A leucine on one of the target's helices sits in the middle of this binding site, with several side chains of the starting binder gathered around it. The target is an ADF-H domain-containing protein from Bilateria, and the binder is a nanobody. The structures and binding changes described here all come from computation, not from measurement.

Target sequence: MSGNVNICEITDEVKQLLKDFRFRKVKDTAALILKVDREKQQIILDEQLDDTSIESLQENLPSHQPRFVVLSYKQEHKDGRISYPLCFIFLTPQDSHPELQLMYAGSKLALQKEADLSRAYEIRELDDFTEEWLLGKLGN

Starting nanobody: QVQLQESGGGLVQAGGSLRLSCAASGNSKYLKLIGWYRQAPGKEREFVAAILINGMTEYADSVKGRFTISRDNAKNTVYLQMNSLKPEDTAVYYCASGLPRYWGQGTQVTVSS

A model of the two together, with the target as the first chain:
Amino acid sequence: MSGNVNICEITDEVKQLLKDFRFRKVKDTAALILKVDREKQQIILDEQLDDTSIESLQENLPSHQPRFVVLSYKQEHKDGRISYPLCFIFLTPQDSHPELQLMYAGSKLALQKEADLSRAYEIRELDDFTEEWLLGKLGN
Amino acid sequence: QVQLQESGGGLVQAGGSLRLSCAASGNSKYLKLIGWYRQAPGKEREFVAAILINGMTEYADSVKGRFTISRDNAKNTVYLQMNSLKPEDTAVYYCASGLPRYWGQGTQVTVSS
């Protein structure tokens, strides 16, 4: 039962990575960076990062092209608790090519549904993607 | 393989309107996103508007509020309704698809004062 209006096909590799990521038990910060393959009009893996930081993740993202990021963030709370919120992040820099912005925007809901994540955030400039920003979205 | 054919260009007075059409055929995979671009003499080709098969749109700031892009998916045809035309809108207008990979031949729009 597919939607008649699939903008980009999500590859089987990405579907499996999303499933494995959602049920991941490793206690670190980790991310999947996903991109549109223009030639094939597919959502594919750009990079998988394990045991990383928000700073390192930012360094692996382009400043002038969109990306989807599926993130498990190791959050250390003031009271000593540690949690691992799962986040779906849509990076869509304002100076990206408009047609590419539109392809990503049109694919967001299908990919978010496939990832099955409720925390969804959008960011319009890579420089704003910081740990401080993320903690503000998550709360303490 | 995709074929794109523009029509509807012509000469119009400033403040007037034109409607461009882009008839598209071929591999439907590459027809999900169709856009309009324009090139004035001595200038780089620039983005004007684009529309996805699901109806989502994007516009260049210079045309927002004056131009409307639409599509008829049954006919594989995309339209650009251009209102409140200005002399600076004078250009060859191109239909394109595939981010973009395929281009039409272009249709001339001339806006006189």
């Amino acid at each position: 039962m597919s939607g008649n209006v699939n903008i980009c096909e999500i590859t089987d590799e990405v579907k499996q990575l999303l499933k494995d990521f959602r049920f991941r038990k490793v206690k670190d910060t980790a991310a999947l960076i996903l991109k549109v393959d223009r030639e094939k009009q597919q959502i594919i893996l750009d990079e998988q990062l394990d045991d990383t930081s928000i700073e390192s993740l930012q360094e692996n993202l382009p400043s002038h092209q969109p990306r989807f990021v599926v993130l498990s963030y190791k959050q250390e709370h003031k009271d000593g608790r540690i949690s691992y919120p799962l986040c779906f992040i849509f990076l869509t820099p304002q100076d990206s090519h408009p047609e590419l912005q539109l392809m990503y925007a049109g694919s967001k809901l299908a990919l978010q549904k496939e990832a099955d994540l409720s925390r969804a955030y959008e960011i319009r400039e890579l420089d704003d993607f910081t740990e401080e920003w993320l903690l503000g979205k998550l709360g303490n | 393989q995709v074929q794109l054919q523009e029509s509807g260009g012509g000469l119009v007075q400033a403040g007037g309107s034109l409607r461009l059409s882009c008839a598209a055929s071929g591999n439907s995979k590459y027809l999900k996103l169709i856009g309009w671009y324009r090139q004035a003499p001595g200038k780089e080709r620039e983005f004007v508007a684009a529309i996805l098969i699901n109806g989502m749109t994007e516009y260049a700031d210079s045309v927002k509020g004056r131009f409307t892009i639409s599509r008829d998916n049954a006919k594989n045809t995309v339209y650009l309704q251009m209102n409140s035309l200005k002399p600076e809108d004078t250009a060859v207008y191109y239909c394109a698809s595939g981010l973009p990979r395929y281009w039409g031949q272009g249709t001339q729009v001339t806006v006189s004062s």

Residues are numbered sequentially along each chain, not by an antibody scheme. The central leucine is the target's Leu102, on a helix running from about Pro98 to Gly106. Beside it lie two other parts of the target, one around Ile7 and one from Arg38 to Gln41. Every mutation is in the binder, and each mutant is made from and compared with the template, the best design so far.

The E58Q mutant is predicted to bind more strongly than the starting design. In CDR2, Glu58 only rests against the target's Leu102. Glutamine keeps that contact, reaches the target's Pro98 and forms a hydrogen bond with its Gln101. A neutral amide can both donate and accept hydrogen bonds, and probably sits more comfortably than a charge beside these nonpolar residues. This mutant becomes the template.

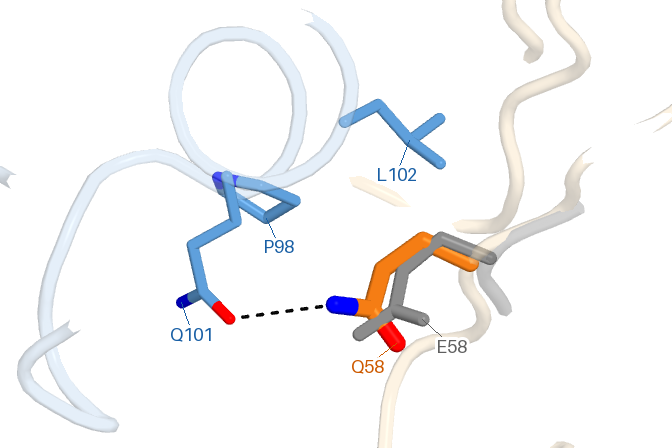
E58Q beside the target's Pro98, Gln101 and Leu102, with the old side chain in gray, the new one in orange and target residues in blue. Each close-up shows one of several predicted models, with close polar atoms joined by dashes; some don't hold up in repeat predictions, and the text doesn't count them.

With L52V in CDR2 and R101S in CDR3, predicted association is strongly disfavored. In the template, Leu52 lies against the target's Ile7 and Leu102, while Arg101 just brushes its Glu39. The mutant cannot be placed on the target reliably. A shorter valine may leave a gap in the hydrophobic contact, but the two mutations cannot be judged separately, and neither is kept.

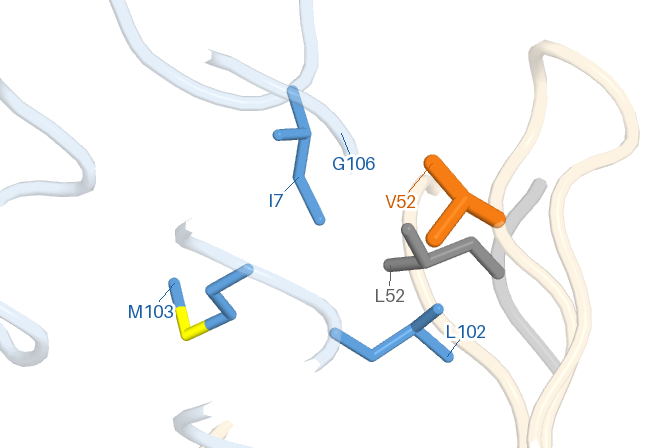
L52V with the target's Ile7, Leu102, Met103 and Gly106.

Q58N looks neutral for predicted binding. The shorter amide gives up the hydrogen bond to the target's Gln101 and makes one to the backbone of Pro98, still touching Leu102. The binder's Phe47 also picks up a contact with the target's Glu99. The trade appears even, and Gln58 stays.

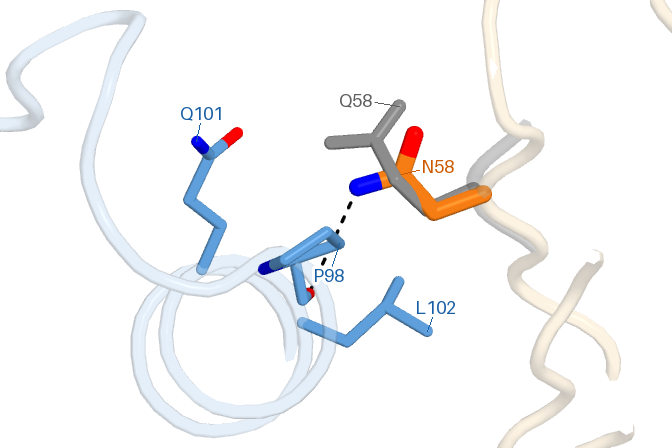
Q58N with the target's Pro98, Gln101 and Leu102.

The T57N mutant is expected to bind about as strongly as the template. Threonine and asparagine alike only graze the target's Leu102, so this CDR2 position probably contributes little with either. The template is unchanged.

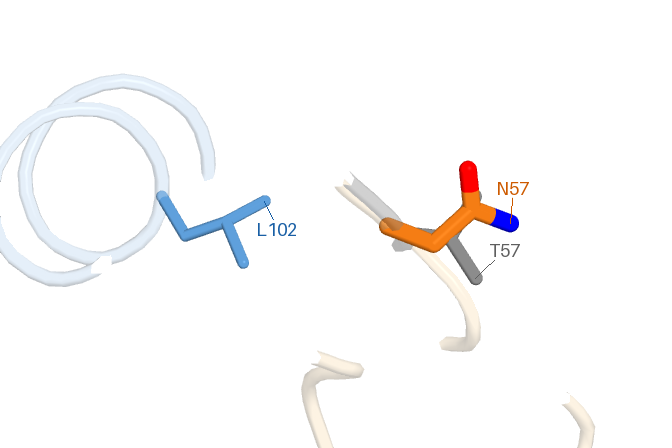
T57N near the target's Leu102.

For the binder carrying N54A, computed association is far less favorable. Asn54, in CDR2, has only faint contact with the target's Ser2, Ile7 and Gly106, and alanine makes no lasting contact. That hardly explains so large a drop. Asparagine often supports tight turns, so it may be shaping the loop, and it stays.

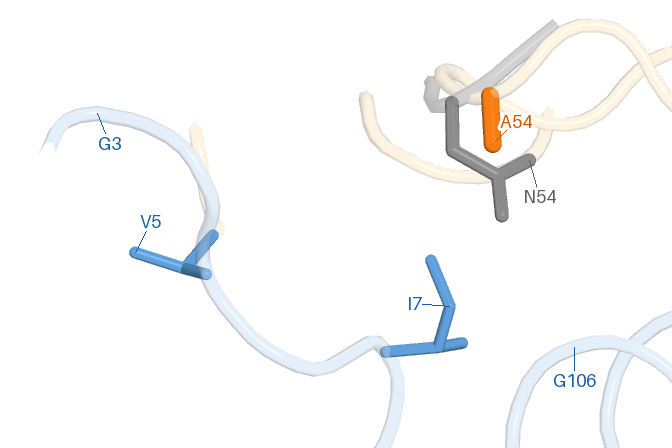
N54A with the target's Gly3, Val5, Ile7 and Gly106.

Together, L99F and P100G in CDR3 are predicted to help binding. The binder's Leu99 touches the target's Arg38 and holds it through a backbone hydrogen bond. Phenylalanine loses that bond but spreads across Arg38, Glu99, Leu100 and Met103 of the target. The binder's Pro100 only skims Arg38 and Glu99, and glycine has no settled contact. The broad ring may be filling this patch while glycine lets the loop adjust, though the credit belongs to the pair. Both enter the template.

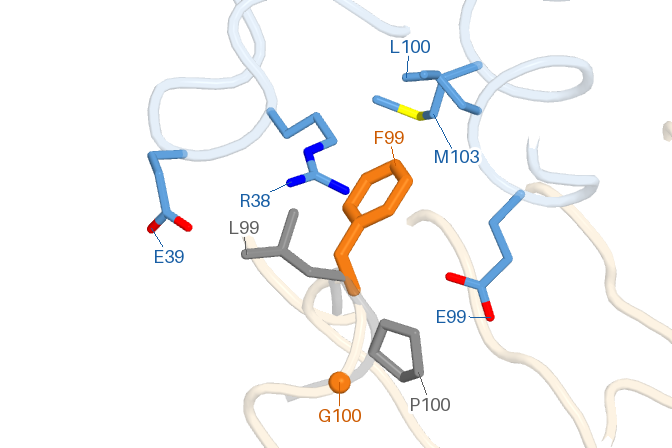
L99F and P100G with the target's Arg38, Glu39, Glu99, Leu100 and Met103.

The mutant combining L52F and F99Q is predicted to bind far more weakly. No dependable complex emerges, so the new contacts are unknown. A ring may crowd the space Leu52 occupies by the target's Ile7 and Leu102, and a polar glutamine may be a poor substitute for Phe99 against the target's Leu100 and Met103. Either could be responsible, and both are dropped.

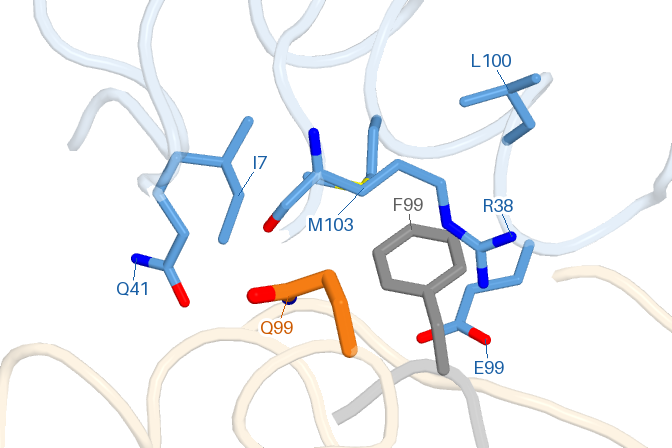
F99Q with the target's Ile7, Arg38, Gln41, Glu99, Leu100 and Met103.

With K32R and G35R in CDR1, modelled association is heavily disfavored. In the template, Lys32 lightly touches the target's Asn6, Ile7 and Gln41, and Gly35 is just within reach of its Glu99. The mutant's position on the target is uncertain. Swapping glycine for arginine adds a great deal of bulk, which may not fit, but that mutation is not isolated here. The template stands.

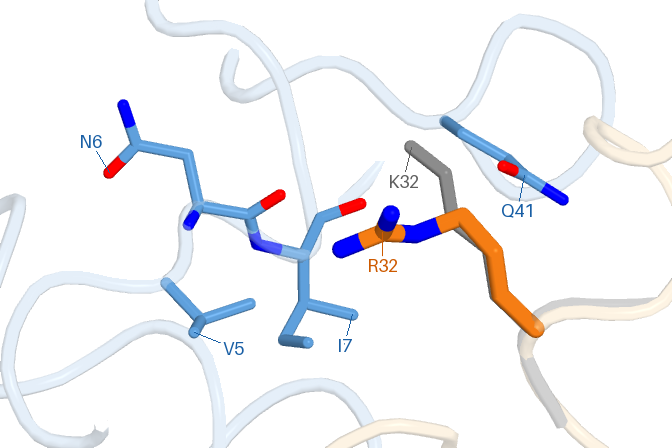
K32R, laid onto the earlier design's pose, with the target's Val5, Asn6, Ile7 and Gln41.

The pairing of K29L and F99V hurts predicted binding. In CDR1, leucine loses the hydrogen bond from Lys29 to the target's Glu39 backbone, keeps the backbone bond to Gln41 and now leans on that residue too. The binder's Val99 makes a backbone hydrogen bond to the target's Arg38 and still touches Glu99 and Met103, but falls short of Leu100. Elsewhere, the binder's Lys32 settles against Ile7 and its Met56 leaves Gly106. This mutant alone cannot show which mutation costs more, and it is set aside.

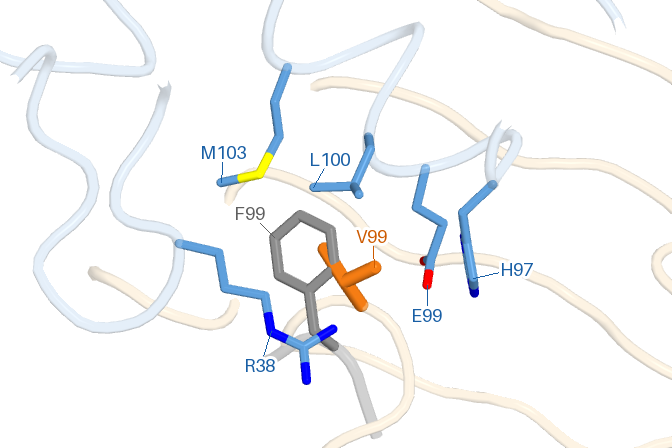
F99V with the target's Arg38, His97, Glu99, Leu100 and Met103.

The L52Y mutant is expected to bind far less strongly than the template, and it has no trustworthy placement on the target. This time position 52 changes alone. The likely reading is that the spot by the target's Ile7 and Leu102 suits the size and shape of leucine, which also fits the earlier valine and phenylalanine mutants. Leu52 stays.

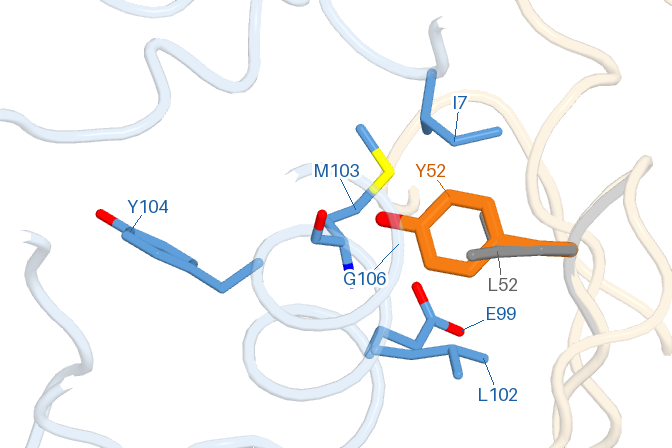
L52Y, laid onto the earlier design's pose, with the target's Ile7, Glu99, Leu102, Met103, Tyr104 and Gly106.

For the binder carrying K29L alone, predicted association is favored over the template. Leucine again keeps the backbone hydrogen bond to the target's Gln41 and nestles against it. Lysine's bond to the Glu39 backbone goes, but the binder's Tyr30 now bonds to that backbone, so the added packing seems to come at little cost. The result also points to F99V as the liability in the earlier pair. K29L joins the template.

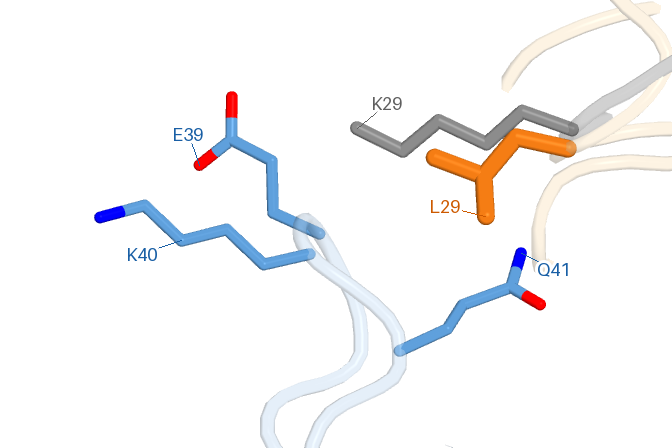
K29L with the target's Glu39, Lys40 and Gln41.

On this updated template, Q58N is computed to be binding-neutral. Asparagine again bonds to the backbone of the target's Pro98 instead of to Gln101, and this time it also loses touch with Leu102. Either amide seems able to find a partner here. Gln58 is retained.

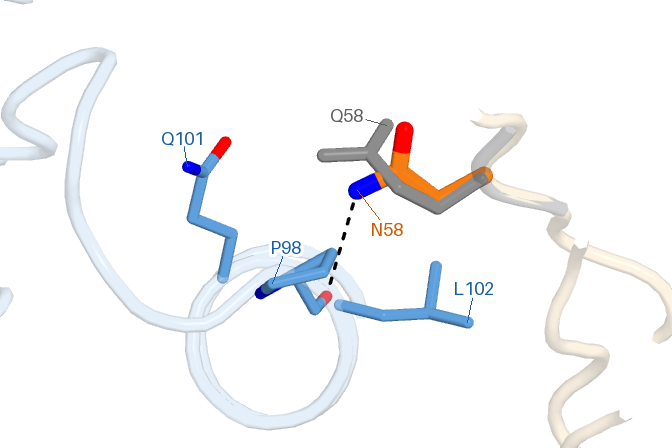
Q58N on the updated template, with the target's Pro98, Gln101 and Leu102.

The L33I mutant is predicted to bind less strongly. In CDR1, isoleucine meets the same target residues as leucine: Glu99, Leu102 and Met103. The losses are elsewhere, as the binder's Tyr30 gives up its bond to the Glu39 backbone and its Tyr37 no longer presses against the target's Glu99. Branching closer to the backbone may shift how the binder sits. The mutation is not kept.

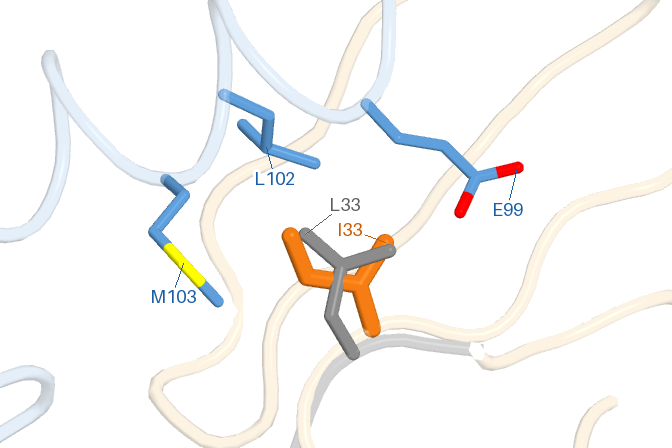
L33I with the target's Glu99, Leu102 and Met103.

With R101E, modelled association is disfavored relative to the template. The binder's Arg101 forms a salt bridge with the target's Glu39, whereas glutamate finds no stable partner. Reversing the charge removes an attraction and probably adds repulsion, so arginine stays.

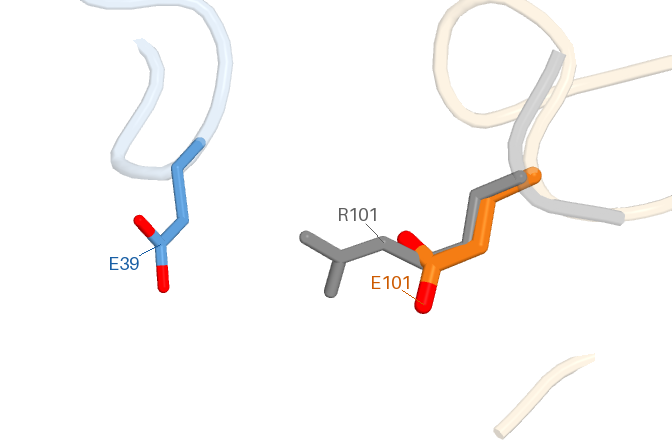
R101E near the target's Glu39.

L33E is expected to hurt binding. Glutamate holds none of leucine's contacts with the target's Glu99, Leu102 and Met103, plausibly because an acid is unwelcome on a greasy patch next to another acid. The binder's Lys32, Phe47 and Phe99 find new contacts, but Leu29 stops leaning on the target's Gln41, Tyr30 loses its bond to Glu39, and Asn54 comes away from Ile7. The template is unchanged.

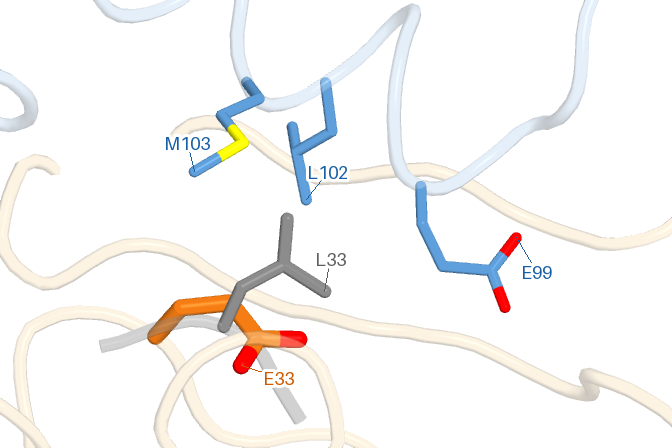
L33E with the target's Glu99, Leu102 and Met103.

The L33Y mutant is predicted to bind more weakly than the template. Tyrosine touches the target's Glu99 and Leu102 but misses Met103. The binder's Phe99 gains a contact with the target's Gln41, while Leu29, Tyr30 and Asn54 suffer the same losses as with L33E. All three replacements disturb contacts elsewhere, suggesting that leucine's shape helps seat the whole interface. Leu33 stays.

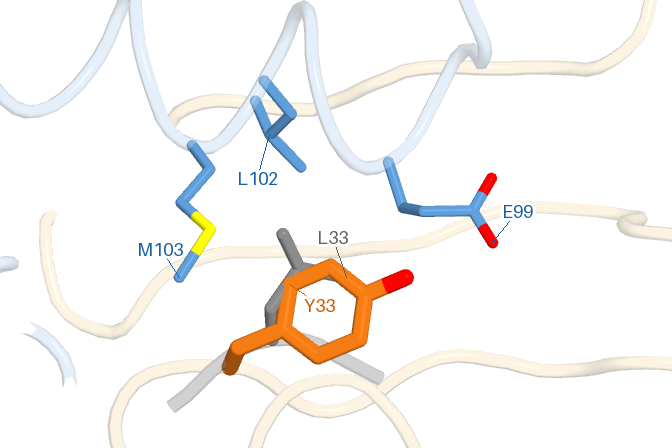
L33Y with the target's Glu99, Leu102 and Met103.

The best design overall carries K29L, E58Q, L99F and P100G. It is predicted to bind far better than the starting nanobody, and its interface is modelled with confidence.

Final nanobody: QVQLQESGGGLVQAGGSLRLSCAASGNSLYLKLIGWYRQAPGKEREFVAAILINGMTQYADSVKGRFTISRDNAKNTVYLQMNSLKPEDTAVYYCASGFGRYWGQGTQVTVSS

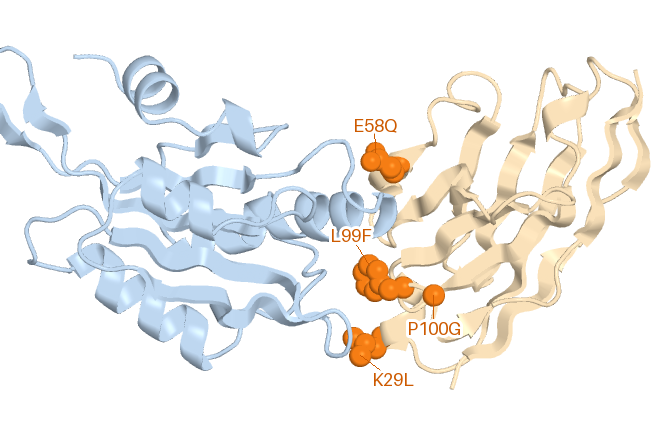
The whole final complex, with the target in pale blue, the binder in pale orange and side chains that differ from the start as orange spheres.

For this target, the predictions favor a close hydrophobic fit around Leu102 and Met103, supplied by leucines at binder positions 33 and 52, with Leu52 also reaching the target's Ile7. They favor phenylalanine at binder position 99, introduced alongside Gly100, to cover the target's Arg38, Glu99, Leu100 and Met103. The binder's Tyr37, Phe47 and Met56 also line the helix, though none was varied.

Around that core, the predictions favor a neutral amide at binder position 58, leucine at 29 against the target's Gln41, arginine at 101 opposite its Glu39, and asparagine kept at 54. They weigh against acids at binder positions 33, 58 and 101, valine at 99, alanine at 54 and the K32R and G35R pair. They also argue against reshaping either core leucine, since tyrosine is disfavored at both and even isoleucine lowers predicted binding at 33.